Researcher: The target is single-stranded DNA-binding protein from Bacillota.

Target sequence: MINVFVVIGKVLEKPEMKETPNGTKHTTLLLNVERGFRNSEGVYEYDQIAVEVWRASAETVVDYCKVGDMMGIKGRIQSRTYQSQEGNAFINYDMIAEKVDFLSYK

Starting nanobody, numbered sequentially: QLQLVESGGGLVQAGGSMRLSCAASGSLIKYLVGWHRQAPGKQRELVAAIKLAVTNYDDSVKGRFTISRDNTKNTVYLQMNSLKVEDTAVYYCARIELPGGDELVYWGQGTQVTVSS

Here is the predicted structure of the unmutated complex.
């Protein structure tokens, strides 16, 4: 079934490499994504979006990504539900990168 | 290595207020960070969580507890108001990740909160 996100945004902080206990490399990329419309004061607003990046893509991102770089990410959305004391659920959504493109090359 | 250190716990009378702090050695903004609590003989349970601009609360603390984050200090807070005896527990800060589908949780050491009647 269809599960795809696509975002283009600027890197807000330099990603750092992490490893799972099994040695799998990964990083979390934080992007500032401009909304496609202005607010009532004529100003563009932004969404901060965290993207999980794995294995070879994580190495590329950690090696080359700098604060302010424009990045294009295509991937999938994954949910996780956490159970509360009263049985109510907290739902967290993770954005998982499948393709990472560097869109700025200054 | 990520380190999480909780502080601010102690003894407080019912109806009182207390603020817990969770100081991290690294960035917390892009991760799911939770305050959990564990009362004697009970399982550790999530009561409040923050990721980016989104917060969530267990119904038992909603309206009384507020989670927040100071990104310049890499610190997450739990403001606890209108405390009840039932809130007595060790409170733990955690950064929660899902590497490869398995949950990976980085825990702090915990801080005791005791609410007396």
């Amino acid at each position: 079934m269809i599960n795809v996100f696509v975002v283009i945004g600027k890197v807000l902080e330099k990603p750092e490499m992490k490893e799972t206990p099994n040695g799998t490399k990964h990083t979390t990329l934080l992007l500032n994504v401009e909304r496609g419309f202005r607010n009532s004061e004529g100003v563009y607003e932004y969404d901060q979006i965290a993207v999980e990046v794995w294995r070879a893509s994580a190495e590329t991102v950690v090696d080359y990504c700098k604060v302010g770089d424009m990045m294009g990410i295509k991937g999938r959305i994954q949910s996780r539900t956490y159970q509360s004391q009263e049985g109510n659920a907290f739902i967290n959504y993770d954005m998982i990168a499948e393709k990472v493109d560097f869109l700025s090359y200054k | 290595q990520l380190q999480l250190v909780e502080s601010g716990g102690g003894l407080v009378q019912a109806g009182g207020s207390m603020r817990l702090s969770c100081a991290a050695s690294g960035s917390l903004i892009k991760y799911l960070v939770g305050w959990h609590r564990q009362a004697p003989g009970k399982q550790r349970e999530l009561v409040a969580a923050i990721k980016l601009a989104v917060t969530n609360y267990d119904d038992s603390v909603k309206g009384r507890f507020t989670i927040s984050r100071d990104n310049t200090k890499n610190t997450v807070y739990l403001q606890m108001n209108s405390l009840k005896v039932e809130d007595t527990a060790v409170y733990y800060c955690a950064r929660i990740e899902l590497p490869g589908g398995d949950e990976l949780v980085y825990w702090g050491q915990g801080t005791q909160v005791t609410v007396s009647s």

Modeller: Every structure here is a computed model, so the binding outcomes are predictions too.

Researcher: What happens when the binder's CDR3 takes the substitution Glu97 to Asp?

Modeller: Predicted affinity is about the same. Glu97 forms a salt bridge with target Lys18, whereas the shorter Asp only grazes target His26. Some contacts elsewhere also go, including the salt bridge from binder Glu103 to target Arg80, and it is unclear why these losses cost so little. The starting design stays.

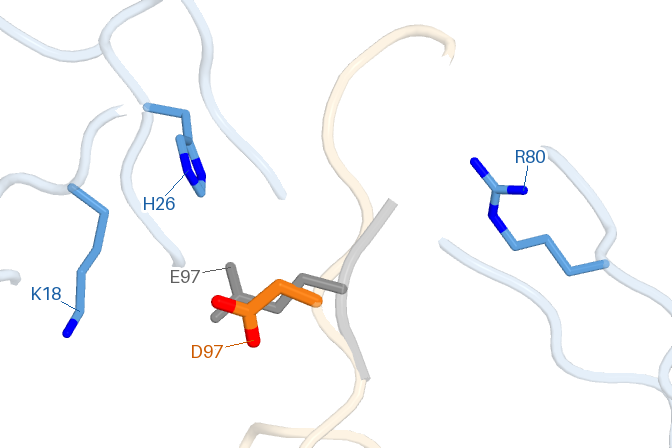
Glu97 to Asp near target Lys18, His26 and Arg80, with the old side chain gray, the new one orange and target residues blue. Each close-up shows one of several predicted models, with close polar atoms joined by dashes; the text follows the consensus of the predictions, so the two can differ.

Researcher: And Glu103 to Lys, further along that loop?

Modeller: That is expected to reduce affinity. Glu103 pairs with the positive charge of target Arg80. Lys gives up that salt bridge and lies against target Tyr82, while binder Leu46 loses its own contact with that ring. Reversing the charge beside an arginine is the likely problem, so Glu103 is kept.

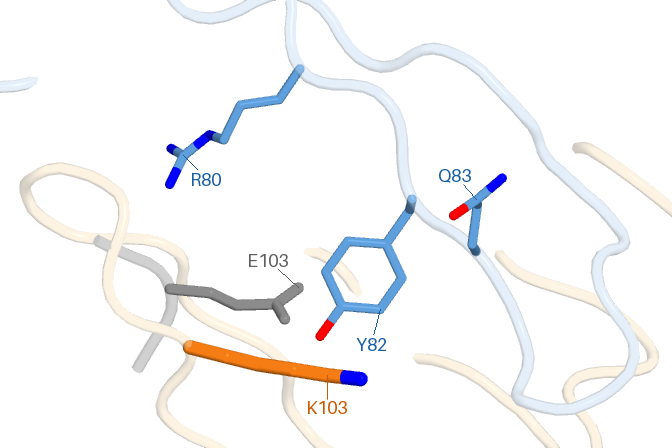
Glu103 to Lys, with target Arg80, Tyr82 and Gln83.

Researcher: How does Leu52 to Asp, in CDR2, fare?

Modeller: It is predicted to be severely damaging. Leu52 rests against target Gln48 and Ile49, while the mutant has no reliable placement on the target. Asp offers less nonpolar surface and is costly to withdraw from water, which probably makes it a poor fit for this patch. Leu stays.

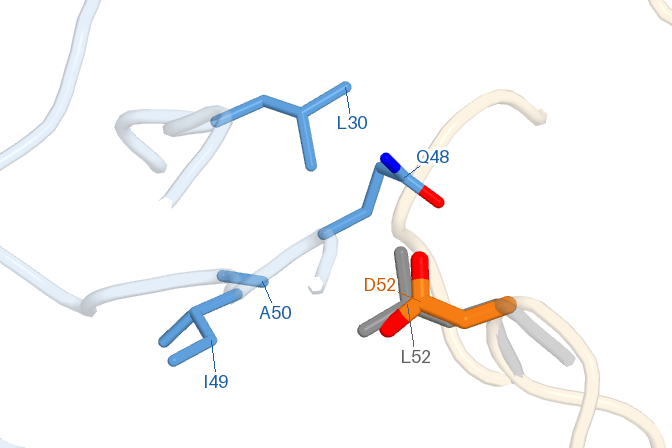
Leu52 to Asp, laid onto the earlier design's pose beside target Leu30, Gln48, Ile49 and Ala50.

Researcher: What about Lys30 to Gln in CDR1?

Modeller: Predicted affinity is far lower, and Lys is retained. Lys30 makes a salt bridge with target Glu13, hydrogen-bonds to the backbone of target Thr28, and lies against both residues and target Leu30. With Gln, the binding arrangement becomes uncertain. Gln can donate hydrogen bonds, but presumably lacks the reach and charge this site calls for.

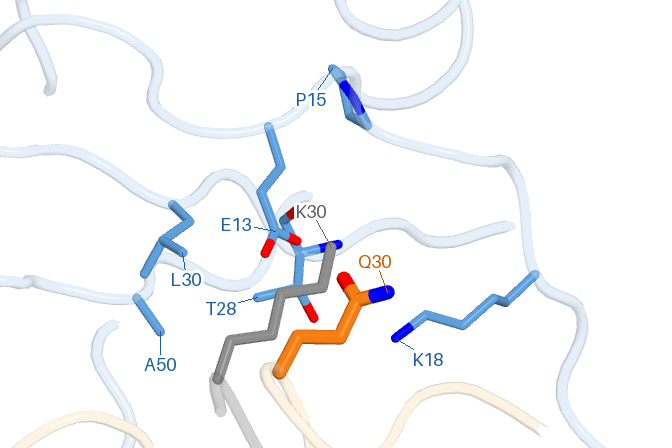
Lys30 to Gln, with target residues including Glu13, Thr28 and Leu30.

Researcher: Does Leu104 to Ser, in CDR3, change anything?

Modeller: It is predicted to be tolerated, without a gain, so it is not carried forward. Leu104 sits against target Pro21, which the small, polar Ser hardly reaches. Binder Lys51 also loses its hydrogen bond to the backbone of target Tyr93. The leucine's contact seems to contribute little.

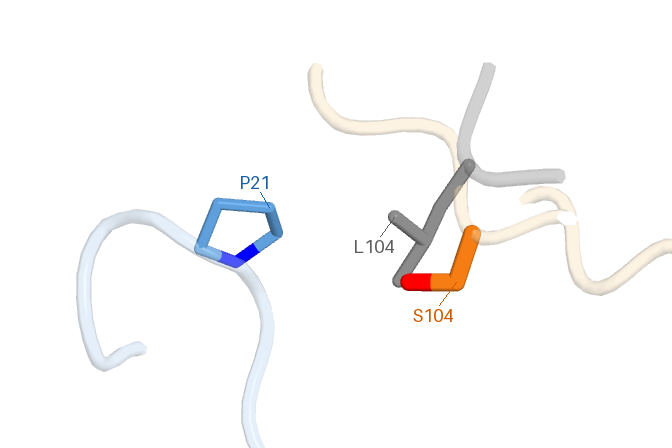
Leu104 to Ser beside target Pro21.

Researcher: What does Tyr57 to Pro do in CDR2?

Modeller: The modelled interface deteriorates sharply. Tyr57 only brushes target Phe90, so direct contact does not explain why the mutant cannot be placed with confidence. Proline restricts the backbone and removes an amide hydrogen, which could disturb the neighbouring binder residues Asn56 and Asp58, both of which touch the target. Tyr57 remains.

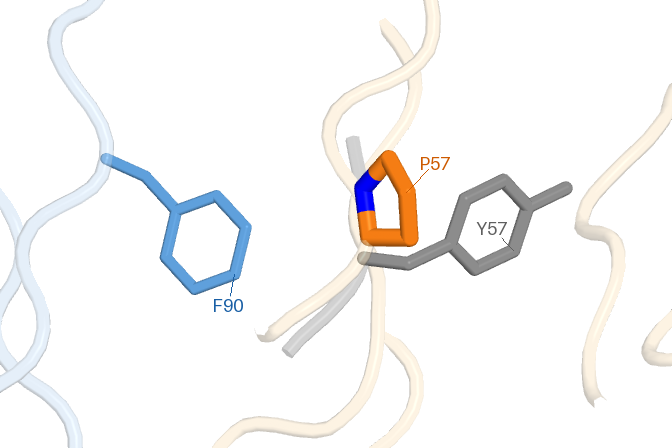
Tyr57 to Pro beside target Phe90.

Researcher: And Pro99 to Ala in CDR3?

Modeller: This substitution is expected to enhance affinity, and the mutant becomes the best design so far. Pro99 touches target Thr20, His26 and Trp54; Ala keeps only Thr20. However, binder Leu98 now settles against target Trp54, and binder Glu103 gains a hydrogen bond and packing with target Tyr82. Removing the rigid proline ring may let the rest of the loop fit more closely.

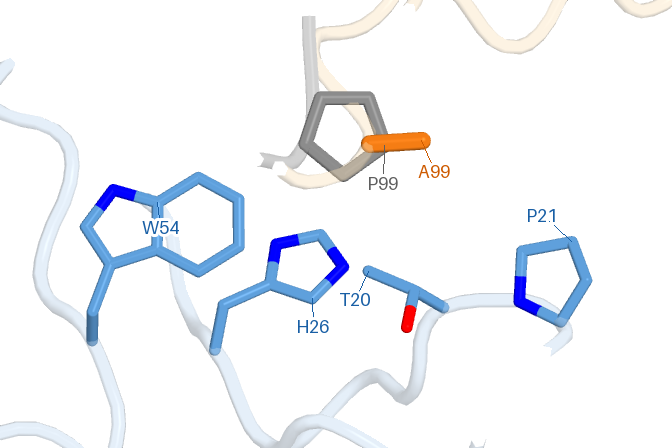
Pro99 to Ala, with target Thr20, Pro21, His26 and Trp54.

Researcher: With Ala99 in place, how does Glu103 to Leu compare?

Modeller: It is far inferior by the score and is dropped. Glu103 now engages both Arg80 and Tyr82 on the target. Leu can supply neither the salt bridge nor the hydrogen bond, which plausibly explains why no dependable complex emerges.

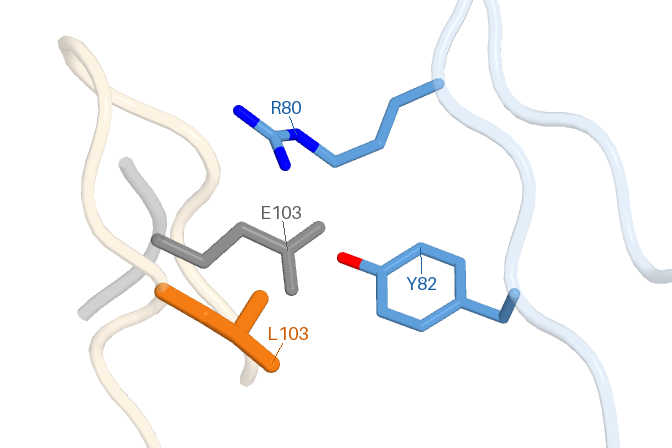
Glu103 to Leu, with target Arg80 and Tyr82.

Researcher: What does Glu97 to Asp do on this Ala99 background?

Modeller: Predicted affinity is essentially unchanged, so Glu97 stays. This time Asp preserves the salt bridge to target Lys18. Binder Leu98 gains contact with target Glu52, while binder Tyr31 and Lys51 lose hydrogen bonds. Since Asp is neutral in outcome with or without the bridge, that pairing is probably not decisive.

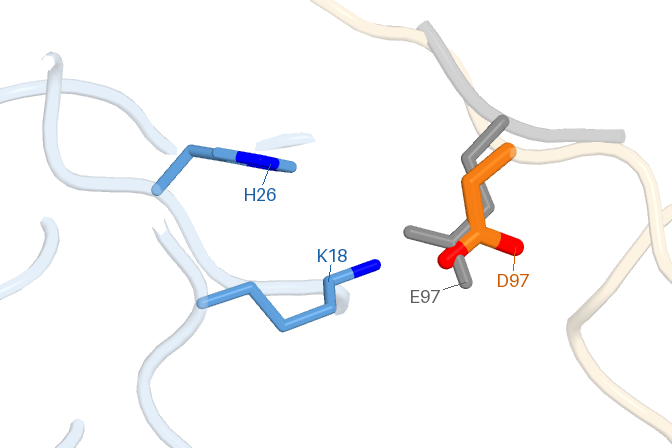
Glu97 to Asp, with target Lys18 and His26.

Researcher: How about Ala99 to Ile in the same loop?

Modeller: The mutant is level by the score, and Ala is kept. Ile trades the contact with target Thr20 for target His26 and Trp54, and the binder shifts position. Among other changes, binder His36 gains a hydrogen bond to target Tyr82, while binder Leu46 leaves target Phe90. The gains and losses appear to cancel, so small size alone is unlikely to explain Ala's advantage over Pro.

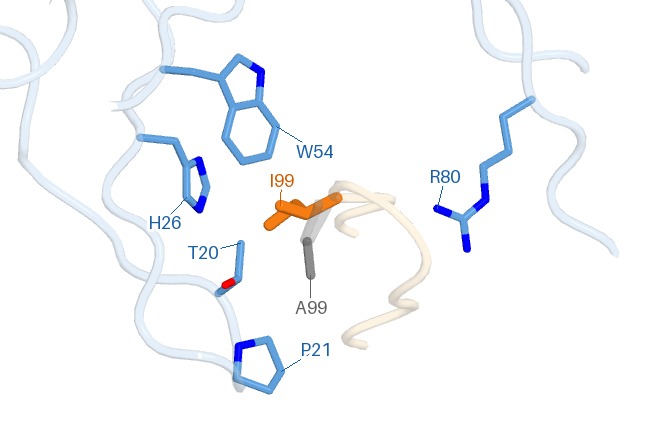
Ala99 to Ile, with target Thr20, Pro21, His26, Trp54 and Arg80.

Researcher: In CDR1, what comes of Lys30 to Asn?

Modeller: It is expected to reduce affinity greatly, so Lys stays. Lys30 still holds target Glu13, Thr28 and Leu30, but the Asn mutant has no trustworthy binding geometry. Asn is uncharged and even shorter than Gln, so it probably shares the same shortcomings.

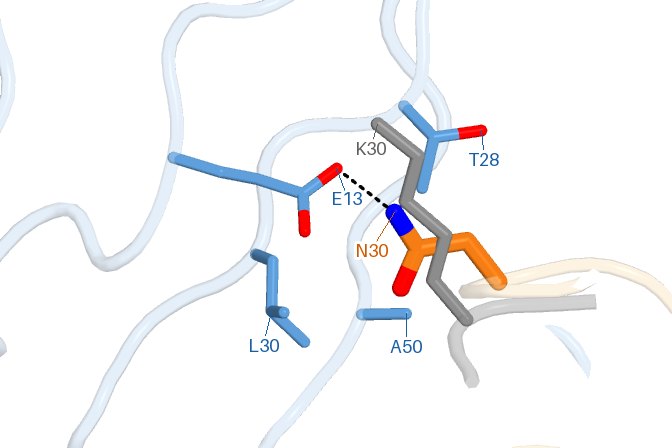
Lys30 to Asn, with target Glu13, Thr28, Leu30 and Ala50.

Researcher: And Leu104 to Tyr in CDR3?

Modeller: The modelled interface improves, making this the best design so far. On the Ala99 background, Leu104 has no consistent target contact. Tyr lies against target Thr20, Pro21 and His26, and hydrogen-bonds to His26 and the backbone of target Glu19. A broad ring with a hydroxyl seems well suited to this partly polar surface, apparently outweighing the hydrogen bonds lost from binder Tyr31 and the backbone of binder Asp59.

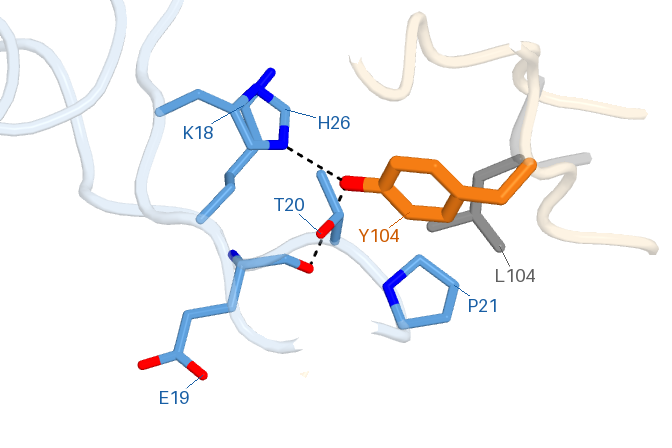
Leu104 to Tyr, with target Lys18, Glu19, Thr20, Pro21 and His26.

Researcher: Carrying Ala99 and Tyr104 forward, what is the effect of Glu103 to Ile?

Modeller: Predicted affinity is much lower, and Glu is retained. Ile still touches target Tyr82 but loses the hydrogen bond to it and the salt bridge with target Arg80. Binder Lys51 and Asp58 also lose hydrogen bonds. New packing elsewhere, such as binder Ala49 against target Phe90, does not appear to compensate.

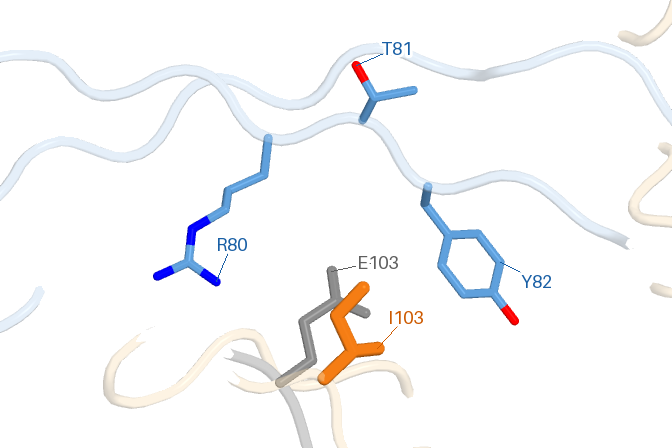
Glu103 to Ile, with target Arg80, Thr81 and Tyr82.

Researcher: What happens with Lys30 to His in CDR1?

Modeller: That is predicted to be highly damaging and is set aside. The mutant's position on the target is too uncertain to read contacts from. His is mostly uncharged at neutral pH, and its compact ring probably cannot link target Glu13 and the Thr28 backbone as the flexible Lys does.

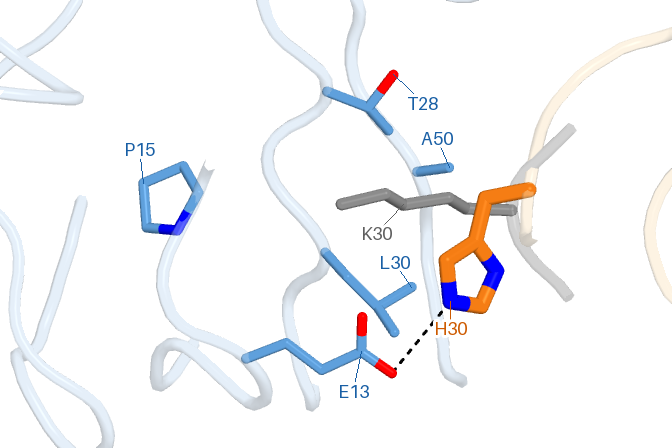
Lys30 to His, with target Glu13, Pro15, Thr28, Leu30 and Ala50.

Researcher: How does Leu52 to Val, in CDR2, compare?

Modeller: It is inferior by the score, so Leu stays. Both side chains touch target Gln48, and the differences lie elsewhere. Binder Ile29 gains contact with target Leu30, but binder Leu98 leaves target Trp54, and binder Lys51 and Tyr104 lose hydrogen bonds to the target backbone. The shorter, beta-branched Val may alter how the binder sits.

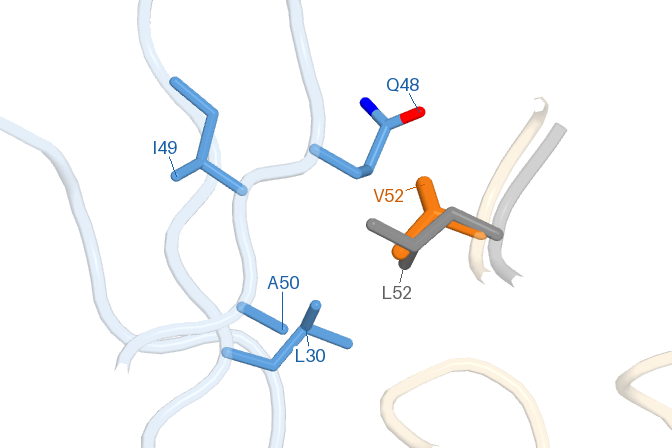
Leu52 to Val, with target Leu30, Gln48, Ile49 and Ala50.

Researcher: And Glu103 to Val in CDR3?

Modeller: The modelled interface deteriorates greatly, and Glu103 is kept. Like Ile, Val rests on target Tyr82 without hydrogen-bonding to it or pairing with target Arg80. CDR1 gains some contacts, while binder Lys51 and Asp58 again lose hydrogen bonds. Nonpolar contact seems a poor replacement for the carboxylate.

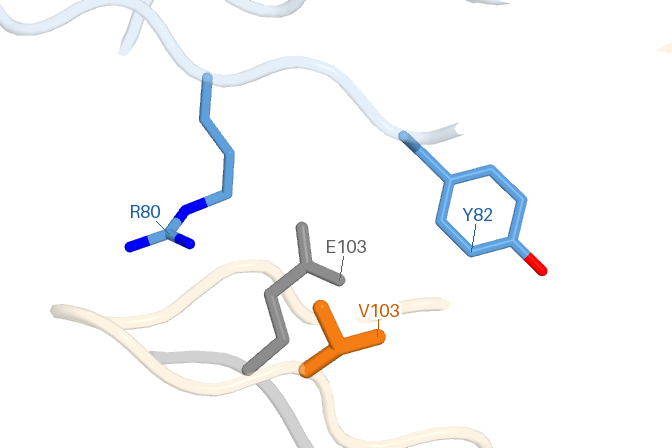
Glu103 to Val, with target Arg80 and Tyr82.

Researcher: Which design is best overall?

Modeller: The one combining Pro99 to Ala and Leu104 to Tyr. Its predicted affinity is far higher than the starting design's, although confidence in its modelled interface is only moderate.

Its sequence is: QLQLVESGGGLVQAGGSMRLSCAASGSLIKYLVGWHRQAPGKQRELVAAIKLAVTNYDDSVKGRFTISRDNTKNTVYLQMNSLKVEDTAVYYCARIELAGGDEYVYWGQGTQVTVSS

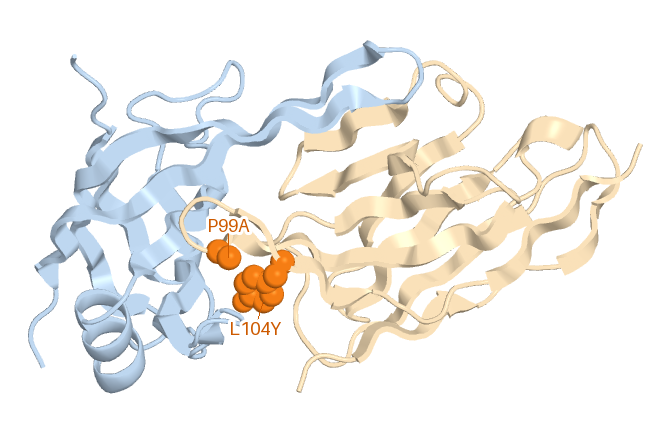
The whole final complex, with the target pale blue, the binder pale orange, and binder Ala99 and Tyr104 as orange spheres.

Researcher: What does this target want from a binder?

Modeller: The predictions favor charged anchors that also hydrogen-bond and pack: binder Lys30 against target Glu13, Thr28 and Leu30, and binder Glu103 against target Arg80 and Tyr82. They also favor Leu at binder position 52, beside target Gln48, and Tyr at 104, where a hydrogen-bonding aromatic ring covers target Glu19, Thr20, Pro21 and His26.

At binder position 99, Ala is preferred to Pro, and Ile does about as well as Ala. Position 97 accepts either acidic residue. Binder Leu32, Leu46 and Leu98 cover target aromatic residues, and binder Lys51 pairs with target Asp94, though no substitution tests them directly.

The predictions argue against Gln, Asn or His at binder position 30, Lys or aliphatic residues at 103, Asp or Val at 52, and Pro at 57, even though the original Tyr there scarcely meets the target.